Client: The target is a CDI immunity protein domain-containing protein from Bacillaceae, possibly just one domain of it: MLIDKQPVIQDFFSFLKSDLLYVLECLSRGEPWQDHMMGYELPEHSEEIEFKEGIMIFINTASYKEIIMNSSDFYGCLKEICMEFVGENQEQKIQVYVLMDKIKTVLNL

The starting design is a 78-residue minibinder: MSVIEVLKREELRRPLERLLKFLEQVGGEVTEEEVREWIMAAAAEFDPREREVLREALGRMSKEEIEALLRRVLEEMQ

Here is the predicted structure of the unmutated complex.
């Protein structure tokens, strides 16, 4: 569960909700994304060999933090936030589910 | 102390690298204030004097001048 993860992971996914649909679109196309506070890189976009083993996430709010998440853990956290979003935004349920299916394929899950 | 000395703190290397990548990827869609906010957030735990040196120096610079300064700093940290 997201609440049991490191603070950097909890913060990343918590803040992700404000731009969720846009980020889901980026993920579904296999594209990196960031804004002025946080972002991610997929392994195929990283120039560093040690970052090619997973998804790098970073957040820069009170200090800069970054970690590498395996794809399964990343998807699990993303799914949790997506279910919360759908619960609050029922009219976007199908759109979110379609994007999550595409993202599962992009992450080879 | 100078802005360059403050920017060379090891804590800033990764966030400054990410900022330069961001500027390269989105180009002109990033505002000067967003650039300043990124740097100040990365330095949030610095001493108030260091933070004031950053705020004053960055506030006098254009986005392009800040970008050039960051590239110089990161080169010198190599």
């Amino acid at each position: 569960m997201l609440i049991d993860k490191q603070p950097v992971i909890q913060d990343f996914f918590s803040f992700l909700k404000s731009d969720l649909l846009y980020v889901l679109e980026c993920l579904s196309r296999g594209e990196p994304w960031q804004d002025h506070m946080m972002g991610y890189e997929l392994p195929e976009h990283s120039e560093e060999i040690e970052f090619k083993e997973g998804i790098m996430i970073f957040i820069n709010t009170a200090s800069y933090k970054e970690i590498i998440m395996n794809s399964s853990d990343f998807y699990g956290c993303l799914k949790e936030i997506c279910m919360e979003f759908v619960g609050e935004n029922q009219e976007q349920k199908i759109q979110v589910y379609v994007l999550m299916d595409k993202i599962k394929t992009v992450l080879n899950l | 102390m100078s802005v360059i000395e403050v920017l060379k703190r090891e804590e800033l290397r990764r966030p400054l690298e990410r900022l330069l990548k961001f500027l390269e990827q989105v180009g002109g869609e990033v505002t000067e204030e967003e650039v300043r906010e990124w740097i100040m957030a990365a330095a949030a735990e610095f001493d108030p004097r260091e933070r004031e040196v950053l705020r004053e120096a960055l506030g006098r610079m254009s986005k392009e001048e800040i970008e050039a300064l960051l590239r110089r700093v990161l080169e010198e940290m190599q």

Where does it sit?

Consultant: Its second and third helices lie against a site made mostly of loops and strands, including the target's acidic E41 and E66 and aromatic H36, F51, F58 and Y64. All structures and outcomes here are computed, and none is backed by experiment.

Client: Should E37Y be considered a downgrade from the start?

Consultant: No, it is predicted to be a lateral move. The glutamate in helix 3 only grazes target H36. Tyrosine rests on target T61 and hydrogen-bonds to its backbone, but binder A41 and A42 lose their contacts with target N60, perhaps cancelling the gain. The parent sequence, our best so far, changes only when a mutant improves on it.

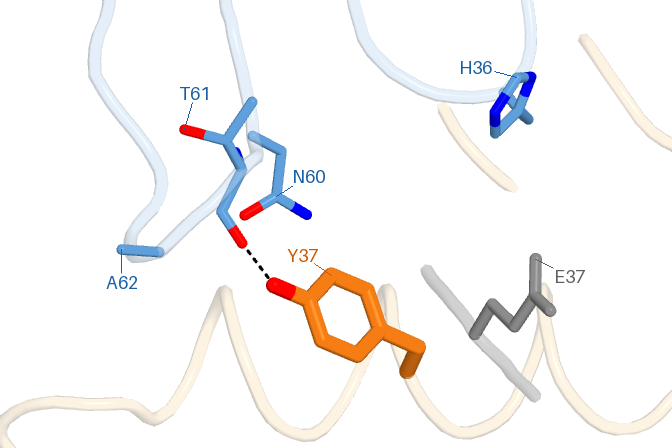
E37Y beside target H36, N60 and T61, with the old side chain gray, the new one orange and target residues blue. These views use one predicted model apiece and draw its polar contacts as dashes; the text follows the consensus of the predictions, so the two can differ.

Client: Is complex formation favored or disfavored by K21M?

Consultant: Disfavored, in the model. The lysine in helix 2 forms a salt bridge with target E41, which neutral methionine cannot do. That may be the cause, though the mutant cannot be placed reliably.

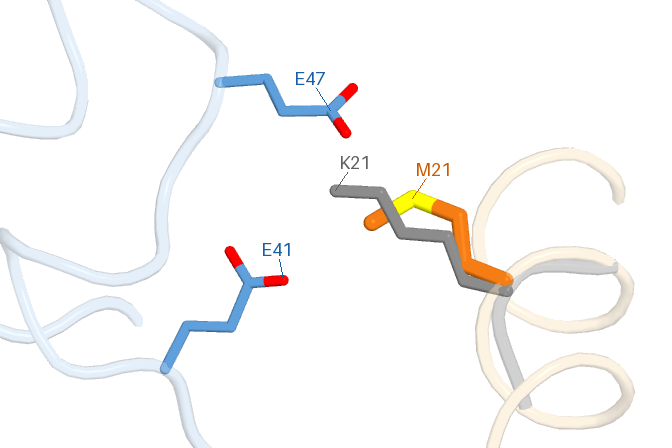
K21M laid onto the parent's pose, near target E41 and E47.

Client: With R18G, would the binder hold on more firmly?

Consultant: No, less firmly, by prediction. This helix 2 arginine pairs with target E41 and lies against F58. The mutant's pose is uncertain, but glycine has no side chain for either job and may also loosen the helix.

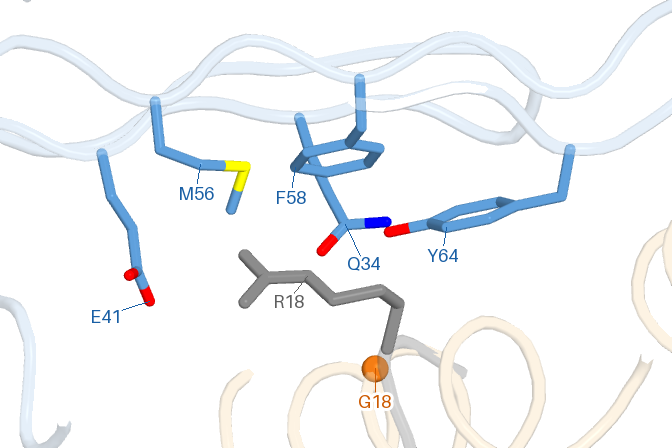
R18G laid onto the parent's pose, near target E41, F58 and Y64.

Client: Would K21R help or hurt the interaction?

Consultant: It is expected to hurt. Arginine keeps the charge that pairs lysine with target E41, yet no dependable pose emerges. Since methionine also fares worse, lysine's shape may matter along with its charge.

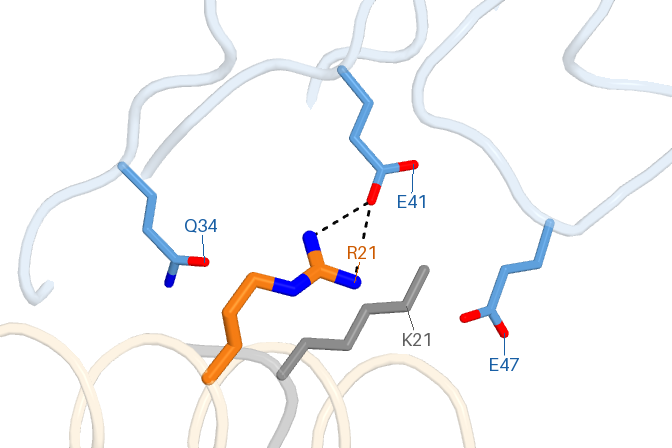
K21R with target Q34, E41 and E47.

Client: Is P15V with W38E a downgrade?

Consultant: Yes, a predicted downgrade. Binder P15 touches target Y64, while W38 in helix 3 spans target H36, M37, F58, N60 and Y64. Replacing that broad ring with a charge plausibly costs most, but the mutations come together and the mutant's placement is unresolved.

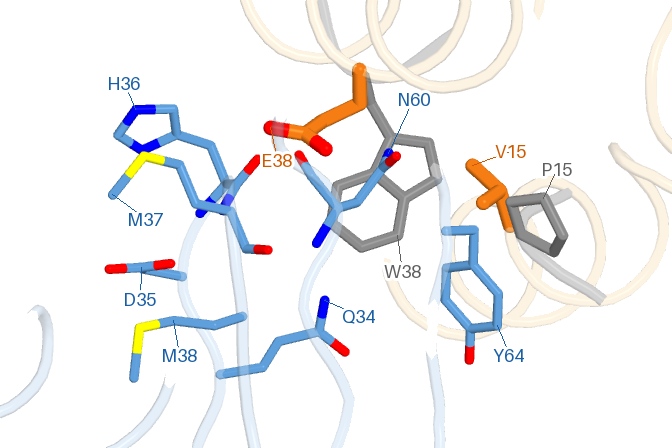
W38E and P15V laid onto the parent's pose, near target H36, M37, N60 and Y64.

Client: Does A41N favor or disfavor the complex?

Consultant: It favors it greatly, in the model. Alanine in helix 3 simply touches target N60; asparagine hydrogen-bonds to the backbone of target N60 and T61 and leans on A62. Binder R18 also gains a hydrogen bond to target Y64 and a salt bridge with E66, and binder A44 meets target S63. The amide seems to anchor this loop. This mutant becomes the parent sequence.

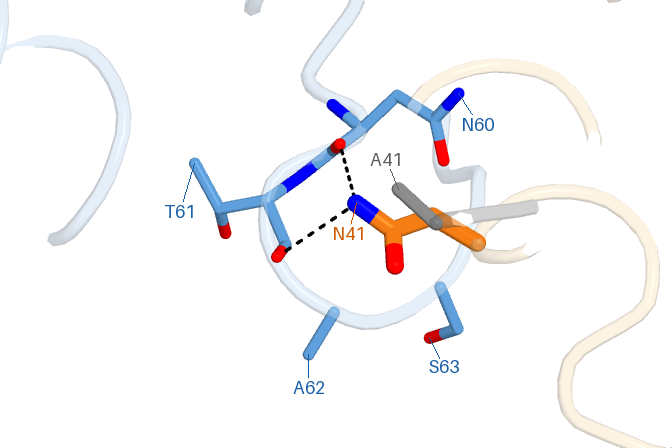
A41N with target N60, T61, A62 and S63.

Client: Would E34Q give a firmer hold?

Consultant: Yes, a firmer hold is predicted, and the mutation is kept. Both side chains lie against target H36 from helix 3, so the contacts don't explain it. Shedding a negative charge may suit this acidic target.

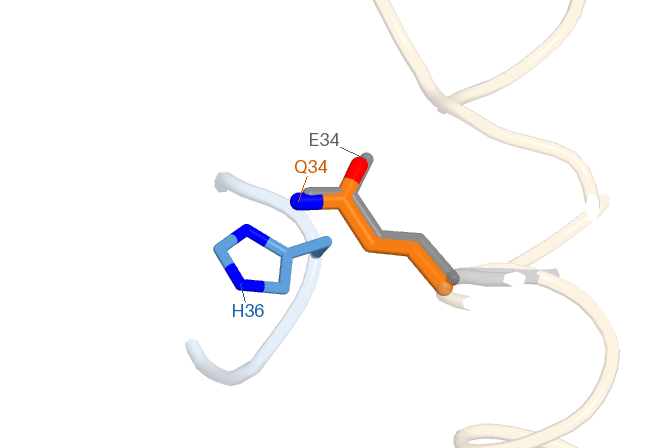
E34Q beside target H36.

Client: Does R18H help or hurt?

Consultant: Neither, really, as computed. Histidine gives up the salt bridges with target E41 and E66, and binder W38 loses touch with target Y64. However, it keeps arginine's packing against target F58 and Y64 and hydrogen bonds with target Q34 and Y64, which may be enough. R18 stays.

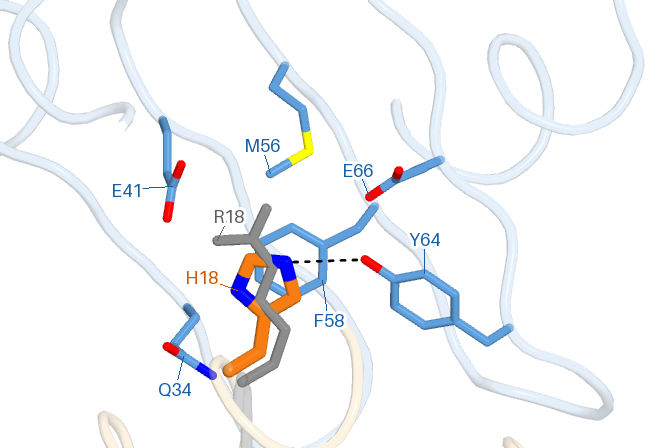
R18H with target E41, F58, Y64 and E66.

Client: Should we count E17K with V26K as a downgrade?

Consultant: No, as a predicted upgrade. Neither helix 2 position contacts the target steadily beforehand. Now K17 forms salt bridges with target E47 and E48, and K26 hydrogen-bonds to target Y22. Lysine's reach and charge probably suit the acidic surface, though neither mutation can be credited alone. Both enter the parent sequence.

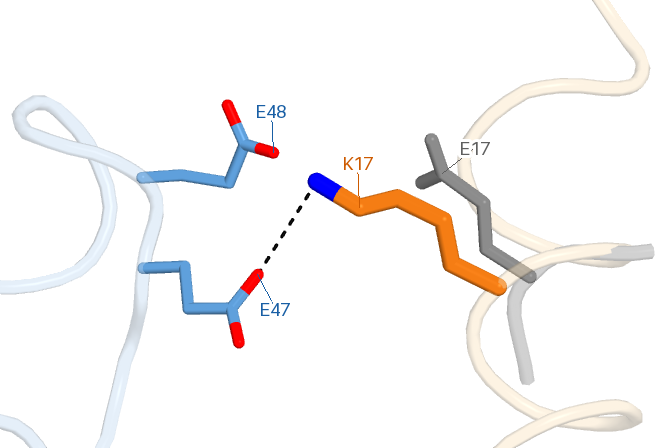
E17K with target E47 and E48.

Client: Is complex formation favored by R14Y with N41I?

Consultant: It is strongly disfavored in the prediction. In helix 2, tyrosine lies against target E48, F51 and E66 but forfeits arginine's salt bridges with E50 and E66. Isoleucine covers target N60 through S63 without asparagine's hydrogen bonds. Binder R18 picks up target M56, while binder A44 leaves target S63. Packing seems a poor substitute for the polar contacts, but the blame cannot be divided.

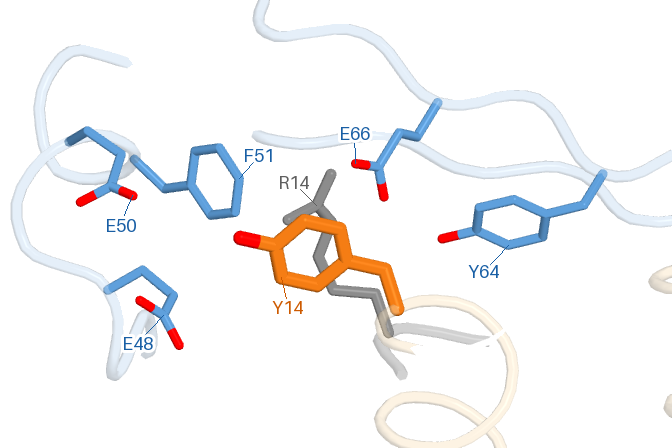
R14Y with target E48, E50, F51 and E66.

Client: Would R18H tighten the hold now that the parent sequence has the extra lysines?

Consultant: No, the modelled hold is about as firm as before. Both of arginine's salt bridges go again, as does binder W38's contact with target Y64. Histidine nestles against target M56, F58 and Y64 and retains the hydrogen bonds, apparently compensating. Arginine remains.

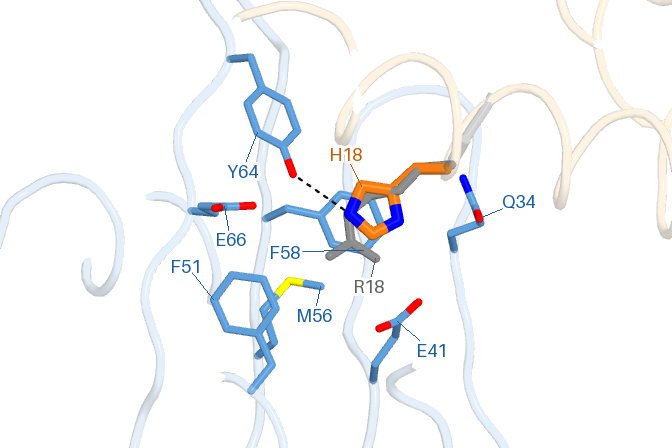
R18H with target Q34, M56, F58 and Y64.

Client: Would N41S help or hurt?

Consultant: Hurt, by prediction. Serine keeps the hydrogen bond to target T61's backbone but loses the one to N60 and the contact with A62. It is probably too short to span the loop as asparagine does.

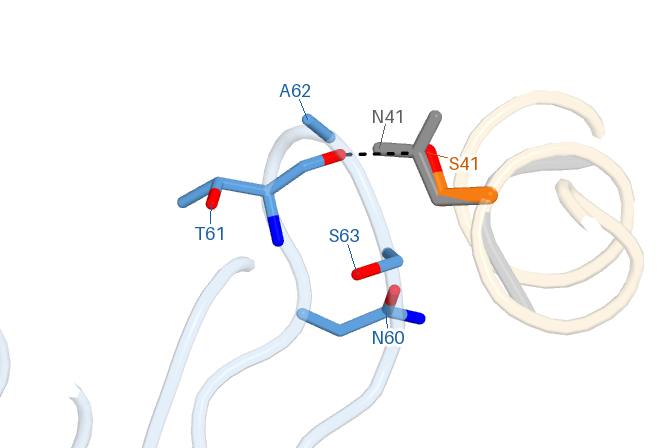
N41S with target N60, T61 and A62.

Client: Is the binder mutation Q34M a step down?

Consultant: No, the model makes it a step sideways, so glutamine stays. Methionine rests on target H36 just as glutamine does, consistent with neutrality mattering more here than the amide.

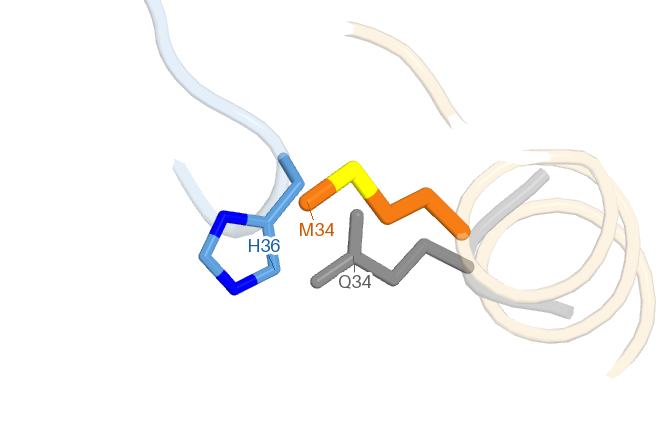
Binder Q34M beside target H36.

Client: Is the complex favored or disfavored by F22L?

Consultant: Favored, as computed, and leucine joins the parent sequence. Both side chains reach from helix 2 to target Q34, D35 and H36, but binder K26 now hydrogen-bonds to the backbone of target Q34. The smaller residue may let that loop settle closer.

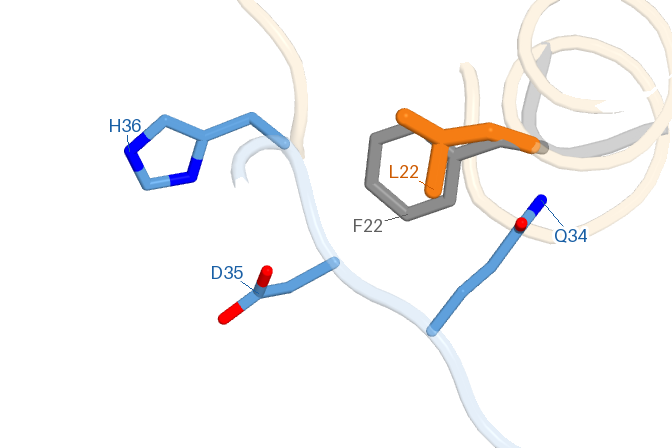
F22L with target Q34, D35 and H36.

Client: With R18S, would the binder grip more firmly?

Consultant: No, a weaker grip is expected. Serine retains the backbone hydrogen bond to target Q34 and touches F58, but loses both salt bridges and all contact with target Y64. Histidine manages without those bridges, so losing Y64 is the likelier cause, which also fits glycine's result.

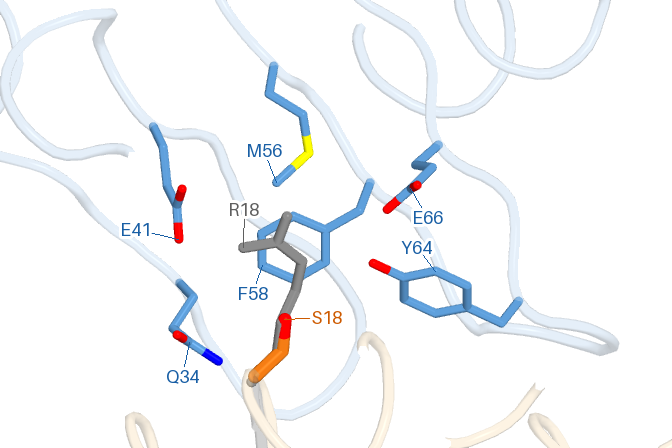
R18S with target Q34, E41, F58, Y64 and E66.

Client: Does A42G help or hurt the interaction?

Consultant: Neither, in the prediction. Alanine and glycine at this helix 3 position both merely brush target N60 and Y64, so little seems at stake. Alanine stays.

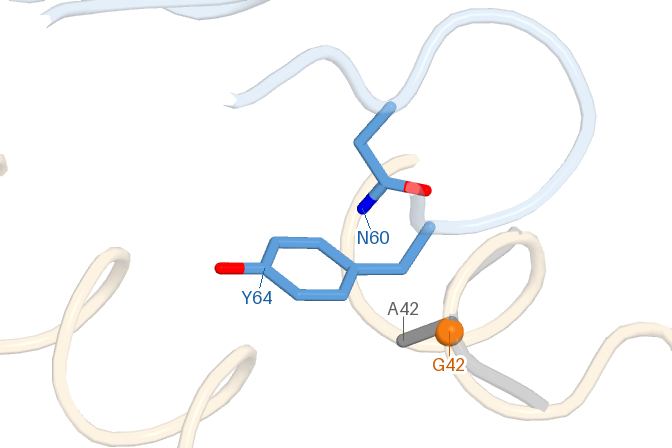
A42G with target N60 and Y64.

Client: Which design is best overall?

Consultant: The one carrying E17K, F22L, V26K, E34Q and A41N. Its interface is confidently modelled, and it is predicted to be far better than the start: MSVIEVLKREELRRPLKRLLKLLEQKGGEVTEEQVREWIMNAAAEFDPREREVLREALGRMSKEEIEALLRRVLEEMQ

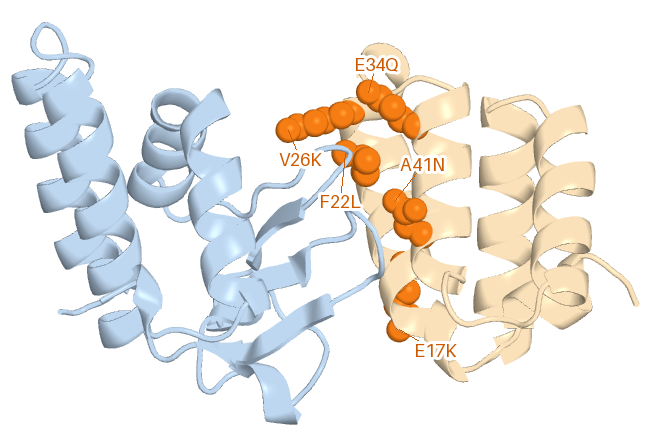
The final complex, with the target pale blue, the binder pale orange and side chains that differ from the start as orange spheres.

Client: So what does this target want from a binder?

Consultant: On helix 3, the predictions favor asparagine at 41, bonding to the backbone of target N60 and T61, and a neutral residue at 34 against target H36. Tryptophan at 38 makes the broadest contact, though it is never changed alone.

On helix 2, they favor arginine or histidine at 18 to reach target F58 and Y64, leucine over phenylalanine at 22, and positive charges facing the target's glutamates: lysine at 21 and probably arginine at 14. Lysines at 17 and 26 help as a pair, although only K26 keeps a steady contact in the final model.

They disfavor very small residues at 18, methionine or arginine at 21, serine at 41, the pairing of P15V with W38E, and especially trading the polar contacts at both 14 and 41 for packing alone.